Designing a minibinder against a bacterial core-binding domain protein

The target is a bacterial protein containing a core-binding (CB) domain. Its site combines an extended loop with helices bearing hydrophobic and acidic side chains. Every structure and outcome here is computed, and no affinity has been measured.

Target: MVTKFKNHLAKTNLAKNTVTSYVWTVQYFLNHYGEVNKKNLLAYKGYLVENFKPQTVNLRLQGINKYLEFTKQEKLKVKFVKVQQKNFLENVISNADYKFLKTQLKADGYDEWYFIVWFMAATGARVSELLHIKAEHVQIGHLDLYSKGGKIRRLYIPKNLRTEAAKWLKK

Starting binder, 81 residues: MKSLEELIEELENAKNPEEFEKVLEKVFDKLDEKADEMEDEEEKAKFKKRAESVKKIYEKIAKKQSPSLLYIIIQFLLLFR

Co-folded model of the target and the binder:
Amino acid sequence: MVTKFKNHLAKTNLAKNTVTSYVWTVQYFLNHYGEVNKKNLLAYKGYLVENFKPQTVNLRLQGINKYLEFTKQEKLKVKFVKVQQKNFLENVISNADYKFLKTQLKADGYDEWYFIVWFMAATGARVSELLHIKAEHVQIGHLDLYSKGGKIRRLYIPKNLRTEAAKWLKK
Amino acid sequence: MKSLEELIEELENAKNPEEFEKVLEKVFDKLDEKADEMEDEEEKAKFKKRAESVKKIYEKIAKKQSPSLLYIIIQFLLLFR
Repeated sequence: MVTKFKNHLAKTNLAKNTVTSYVWTVQYFLNHYGEVNKKNLLAYKGYLVENFKPQTVNLRLQGINKYLEFTKQEKLKVKFVKVQQKNFLENVISNADYKFLKTQLKADGYDEWYFIVWFMAATGARVSELLHIKAEHVQIGHLDLYSKGGKIRRLYIPKNLRTEAAKWLKK
Repeated sequence: MKSLEELIEELENAKNPEEFEKVLEKVFDKLDEKADEMEDEEEKAKFKKRAESVKKIYEKIAKKQSPSLLYIIIQFLLLFR
């Protein structure tokens, strides 16, 4: 059966390394768990989750699911784990990077950018939402944002930011 | 041919600092093109000053190669749309 599976995969557009990985995975499962059933497949998934990164887990599960397709056992297919995509860029700034950036912006006289960074950190707003902030909002300390679906949320501007931004706007 | 929005999307999808810098150069070229199309000289000067500021800010932070600092550069660029 595994040999027939390998021959089946070889007829596809899959890379040789992918075919080798899938065949190895299926052989490992059969050797260590024996019977193809829901209990054993979930036990195998549990083992993978405990020992490997999510991307590797899903690569191995893909090989198993391809084997289940090949043997016409699609009802036994195992759901992938959620892979948190590792983006090169991070949307969470460390305190050290935040302090560095604000210090550099102020020292170099980039006051507009200095306040943009402060507003982003203090309010959690997207930059597009910051475009709606006017001097009147700084004075009252909040603004209401209208989101898709008609929902309203209120952004609060902390007192120290409001005070410093008000001084800058008067210049 | 690519729009500013398409170039910013390429920045968001950059895989490493070298790719980020390559695409960023195209973004600044695009900002120069947008500035050259502006008719109001006062607004044009403000736009150019802001764009130059972002370029200089990037040059100061580029050596750190911090993914979160580079993300902030993208946020600044979204204001030019």

The binder's helix 4 runs from the target's loop at F88 across to V127, while helix 3 lies against the target's Y110 and W113. Each variant edits the template, the best binder so far.

Does E5K+K22E+V54L+K64F bind more tightly or more loosely than the template? Neither, by prediction. F64 keeps the old lysine's contact with the target's F100 and adds its W24 and R60, but L54 only grazes target W113, where valine packed. New contacts need not mean a better design.

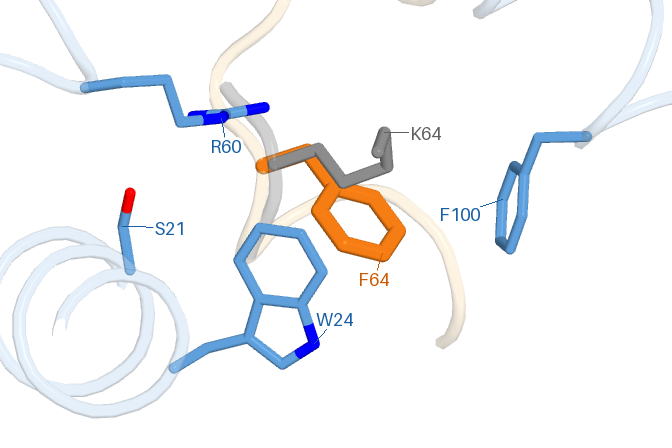
K64F beside target W24, R60 and F100, with the old side chain gray, the new one orange and target residues blue. Throughout, dashed lines are the polar contacts of just the one model drawn; the text goes by what most predictions agree on, which may be fewer bonds.

Does E41K+V54L+L78K help or harm? Neither, really, in the model. Position 41 lies outside the interface, and K78 largely gives up leucine's packing on the target's V127, suggesting that this contact is dispensable.

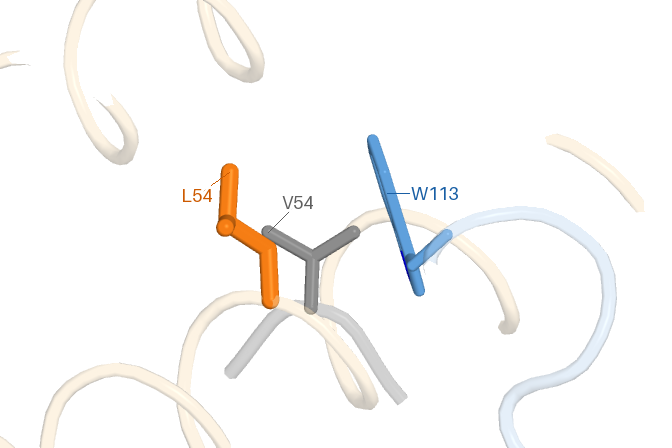
V54L beside target W113.

Is E12Q+I57F+K64L+Q75I at least as good as the template? No, its predicted binding falls short. Although L64 and I75 add hydrophobic contacts, F57 trades the target's Y110 and W113 for L101. A rigid ring may fit poorly here, though the other edits could share the blame.

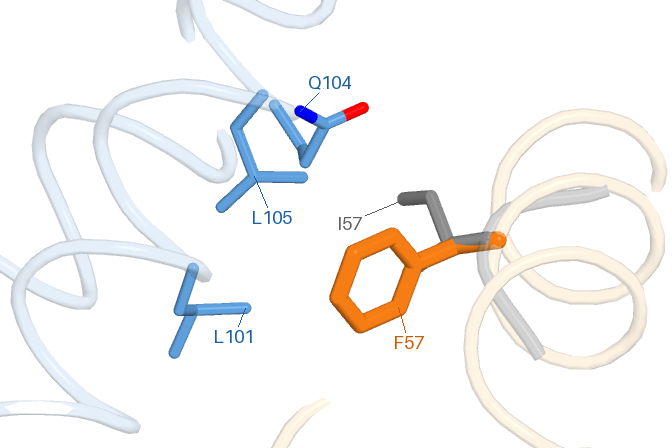
I57F beside target L101, Q104 and L105.

Is Y71F+Q75L+F76I+L79P worth pursuing? No, it is predicted to be far worse, with no reliable pose. All these edits alter contacts on helix 4. Proline probably distorts that helix, besides removing a leucine that packed against the target's W113, V127 and L131.

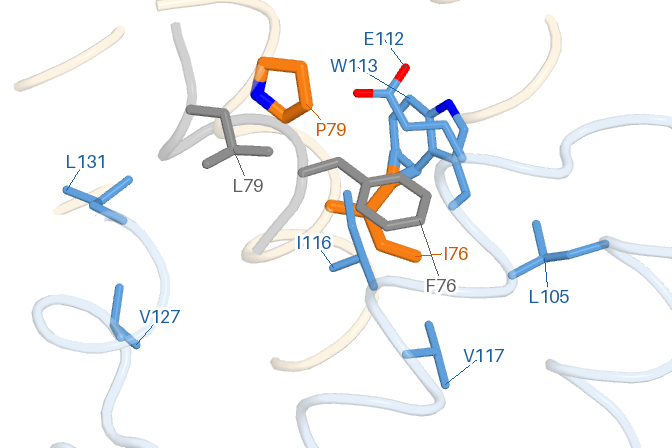
L79P and F76I with target W113, V117, V127 and L131.

Would E12Y+A14R+L70Q+L78F tighten or loosen binding? Predicted binding stays about the same. Q70 loses leucine's contact with the target's F88 and the pose shifts, bringing binder Q65 against target F100. The new contacts may offset the losses.

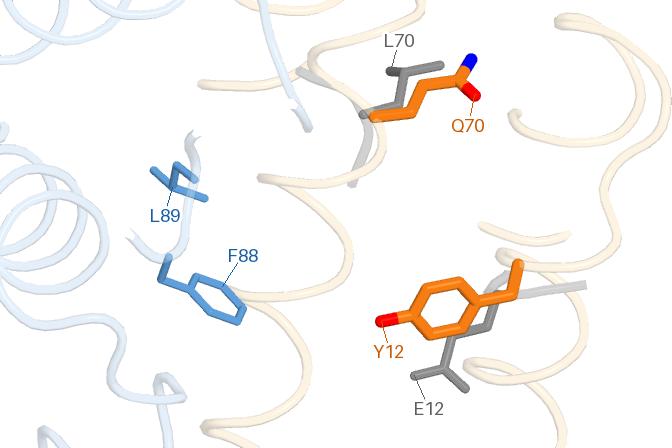
E12Y and L70Q near target F88 and L89.

Is F20R+S53M+I61M+L79W a help or a harm? A large predicted harm, leaving no trustworthy pose. Arginine replaces a ring that rested on the target's L89, and tryptophan may be too bulky for the space L79 filled. Either could be responsible.

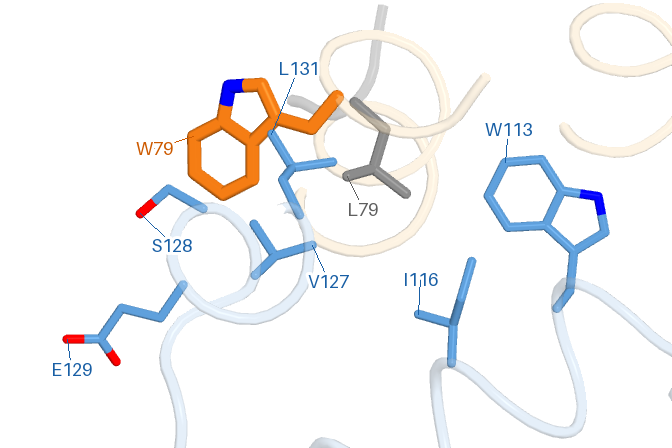
L79W laid onto the template's pose, near target W113, V127 and L131.

Does E12S+I57V+I74E+L78M meet the template's standard? Yes, it roughly matches it in the model, but is not adopted. V57 loses the target's W113 while keeping L105 and Y110, and M78 still packs on target V127. Position 57 seems to tolerate shrinking better than it tolerates a ring.

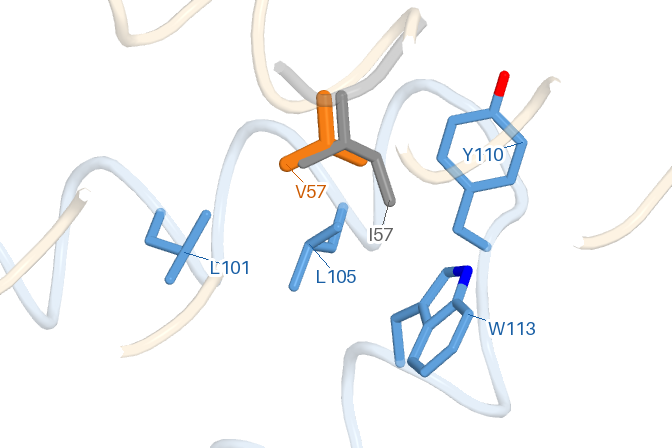
I57V beside target L105, Y110 and W113.

Does L11F+R50K+V54E deserve following up? No, the prediction is far worse, and no pose is dependable. R50 paired with the target's E112, which lysine could in principle also do. The likelier trouble is glutamate at 54, a charge where valine packed against target W113.

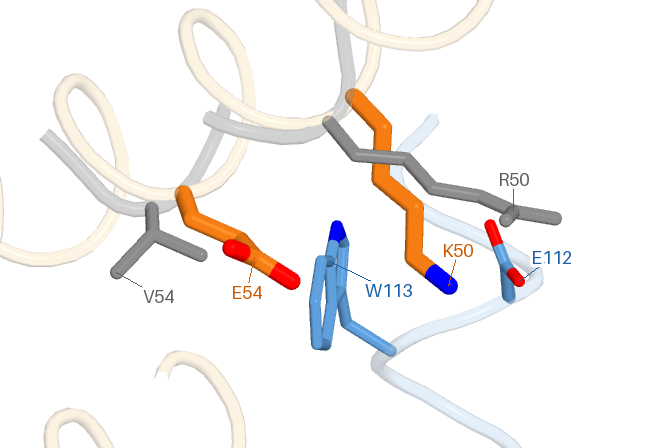
R50K and V54E laid onto the template's pose, beside target E112 and W113.

Should S53L+V54P+I74V bind more tightly or more loosely? More loosely, the model says. L53 keeps serine's target partners, Y110 and W113, but P54 loses W113, and binder R50 loses its salt bridge to target E112. Proline plausibly disturbs helix 3.

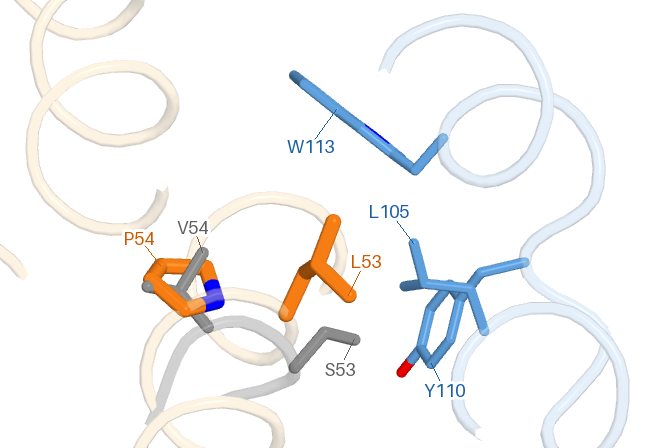
S53L and V54P near target L105, Y110 and W113.

Plainly, does P17F+E42K+V54L+I72Q help? It helps predicted binding, and becomes the template. Where isoleucine packed on the target's L101, Q72 also reaches I93 and V117, and nearby binder S68 gains a hydrogen bond to the backbone of target S94. F17 only brushes target F88, and V54L appeared earlier without benefit. Glutamine, longer and polar at its tip, is thus a plausible contributor, though it is not tested alone.

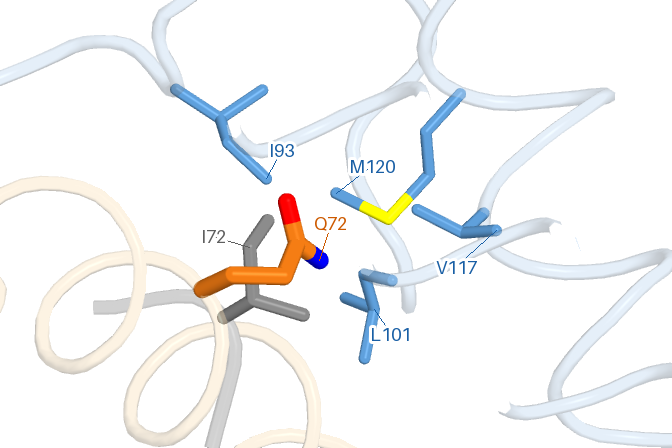
I72Q among target I93, L101 and V117.

Can Q75M+F76I+F80N match this new template? No, it falls far short in the prediction, with no credible pose. F76 sat among the target's L101, W113, I116 and V117, and F80 also packed on W113. Removing both rings probably leaves that hydrophobic patch poorly covered.

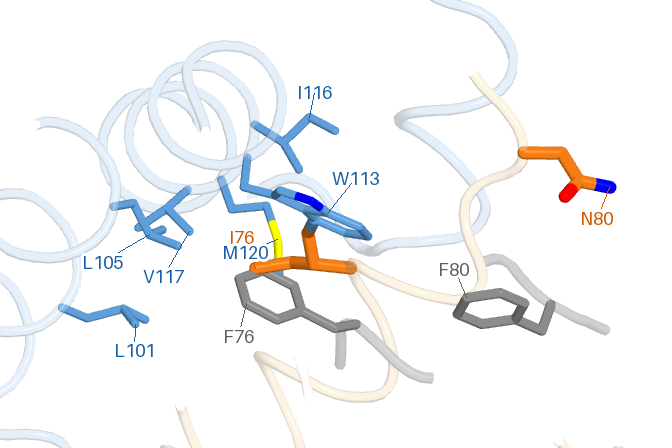
F76I and F80N with target L101, W113, I116 and V117.

Is L24A+I74V+F76M+L78K worth taking further? Yes, it is predicted to bind better and becomes the template. M76 touches less than phenylalanine did but holds the target's W113 and V117, while binder A14 gains a backbone hydrogen bond with target F88. Flexible methionine may fit where branched isoleucine would not, but no single edit can take the credit.

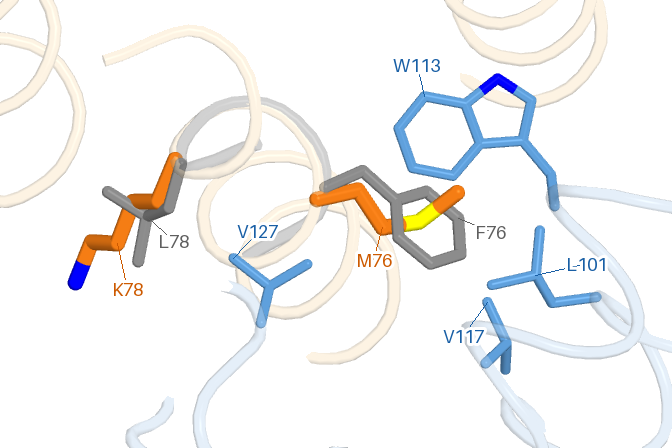
F76M and L78K with target W113, V117 and V127.

Does A14Y+N16G+F20Y+R81Q strengthen or weaken binding? Neither, as modelled. Y14 exchanges the backbone hydrogen bond with the target's F88 for packing, and Y20 loses target L89. This edge of the interface appears forgiving.

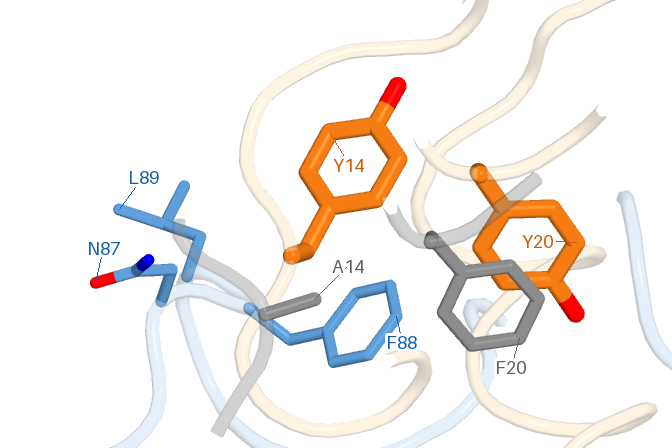
A14Y and F20Y near target F88 and L89.

Does M1G+E5K+L31I do good or harm? Good, by prediction, and it becomes the template. None of these positions touches the target steadily before or after, so the contacts do not explain the gain.

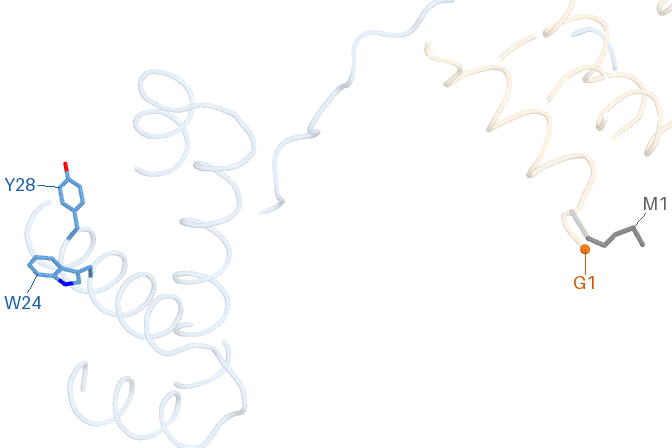
M1G with target W24 and Y28.

Does L11V+K15Y+Y71L+Q72L hold the template's level? No, its predicted binding is far worse. Y71 lay along the target's E90, N91 and V92, hydrogen bonding to the N91 backbone, whereas L71 packs on I93 instead. L72 keeps glutamine's partners and adds target Y98, so losing hold of the loop seems the likelier cost.

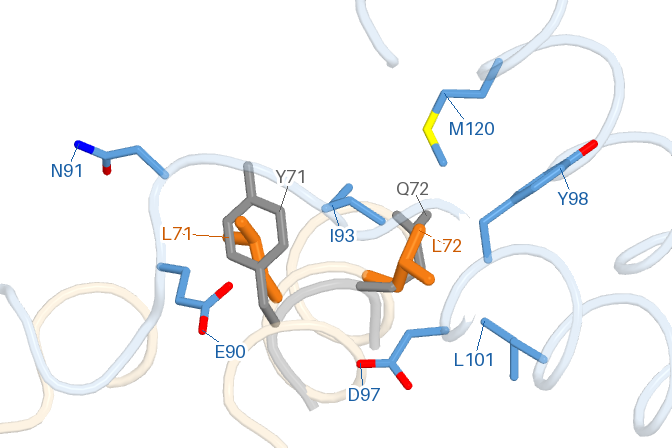
Y71L and Q72L near target E90, N91, I93 and L101.

Is there promise in L54I+Q65F+S66N+Q72K? No, it is expected to bind far worse. I54 and N66 preserve their contacts, but K72 loses the target's I93, and binder S68 and Y71 lose hydrogen bonds to the target's loop. A charge beside hydrophobic target L101 may unsettle the whole neighbourhood.

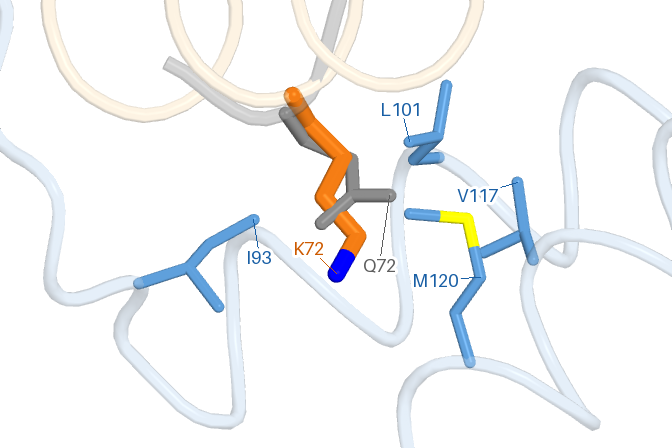
Q72K near target I93, L101 and V117.

Is K60P+L69Y+Y71F a tighter or a looser binder? Far looser, in the model. P60 forfeits lysine's salt bridge to the target's D108 and hydrogen bond to Q104, and may kink helix 3. Y69 moves from target D97 and F100 to L101. F71 keeps the packing but, lacking a hydroxyl, loses the bond to target N91. These costs cannot be separated.

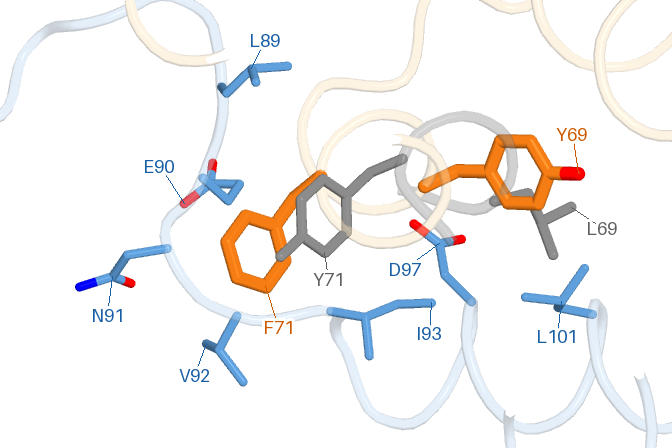
Y71F and L69Y with target E90, N91, D97 and L101.

Does N16K+L54R+L70F+Y71R help or hurt? It hurts predicted binding greatly. R54 loses the target's W113, and F70 loses its F88. R71 still hydrogen bonds to target N91 but no longer packs on N91 or V92. As with glutamate earlier, a charge at 54 seems ill suited to the face of a tryptophan.

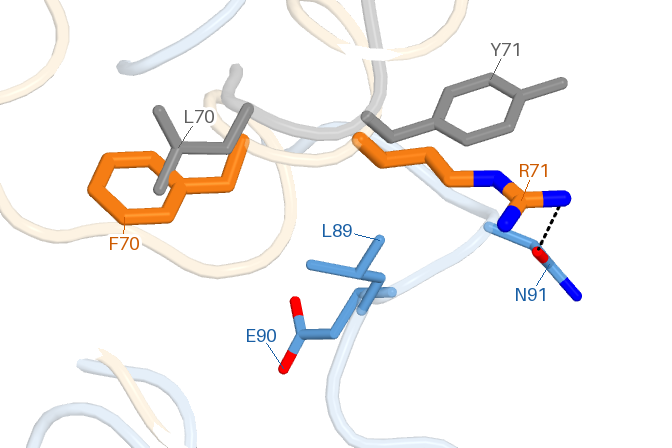
Y71R and L70F beside target L89, E90 and N91.

The best design carries P17F+E42K+V54L+I72Q, then L24A+I74V+F76M+L78K, then M1G+E5K+L31I. It is predicted to bind far better than the starting binder, with a confidently modelled interface.

Final binder: GKSLKELIEELENAKNFEEFEKVAEKVFDKIDEKADEMEDEKEKAKFKKRAESLKKIYEKIAKKQSPSLLYQIVQMLKLFR

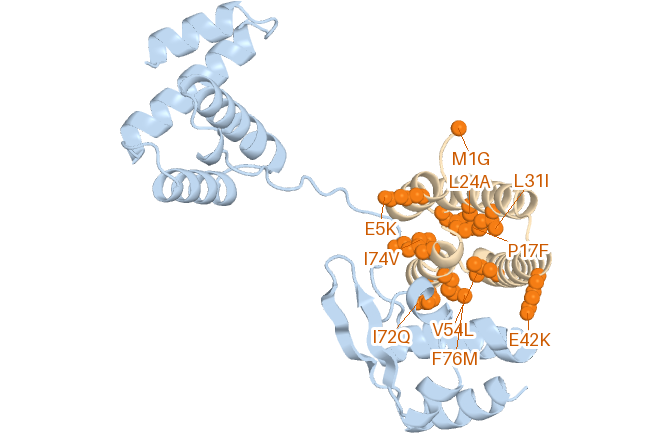
The final complex, with the target pale blue, the binder pale orange and side chains that differ from the start as orange spheres.

What, then, does this target want? Since the edits came in groups, each preference is an inference. The predictions favor hydrophobic cover for the target's W113 and its neighbours: valine or leucine at binder position 54, methionine or phenylalanine at 76, leucine at 79 and phenylalanine at 80, with isoleucine or valine at 57 against target L105 and Y110.

Along the target's loop they favor packing combined with hydrogen bonds, from tyrosine at 71, glutamine at 72 and serine at 68. Every variant replacing Y71 is predicted to be far worse. The best design also keeps R50 and K60 opposite the target's acidic E112 and D108, while binder positions 12, 74 and 78 accept varied side chains.

The predictions argue against proline within helices 3 and 4, charge at 54 or 72, isoleucine at 76, and large rings at 57 or 79.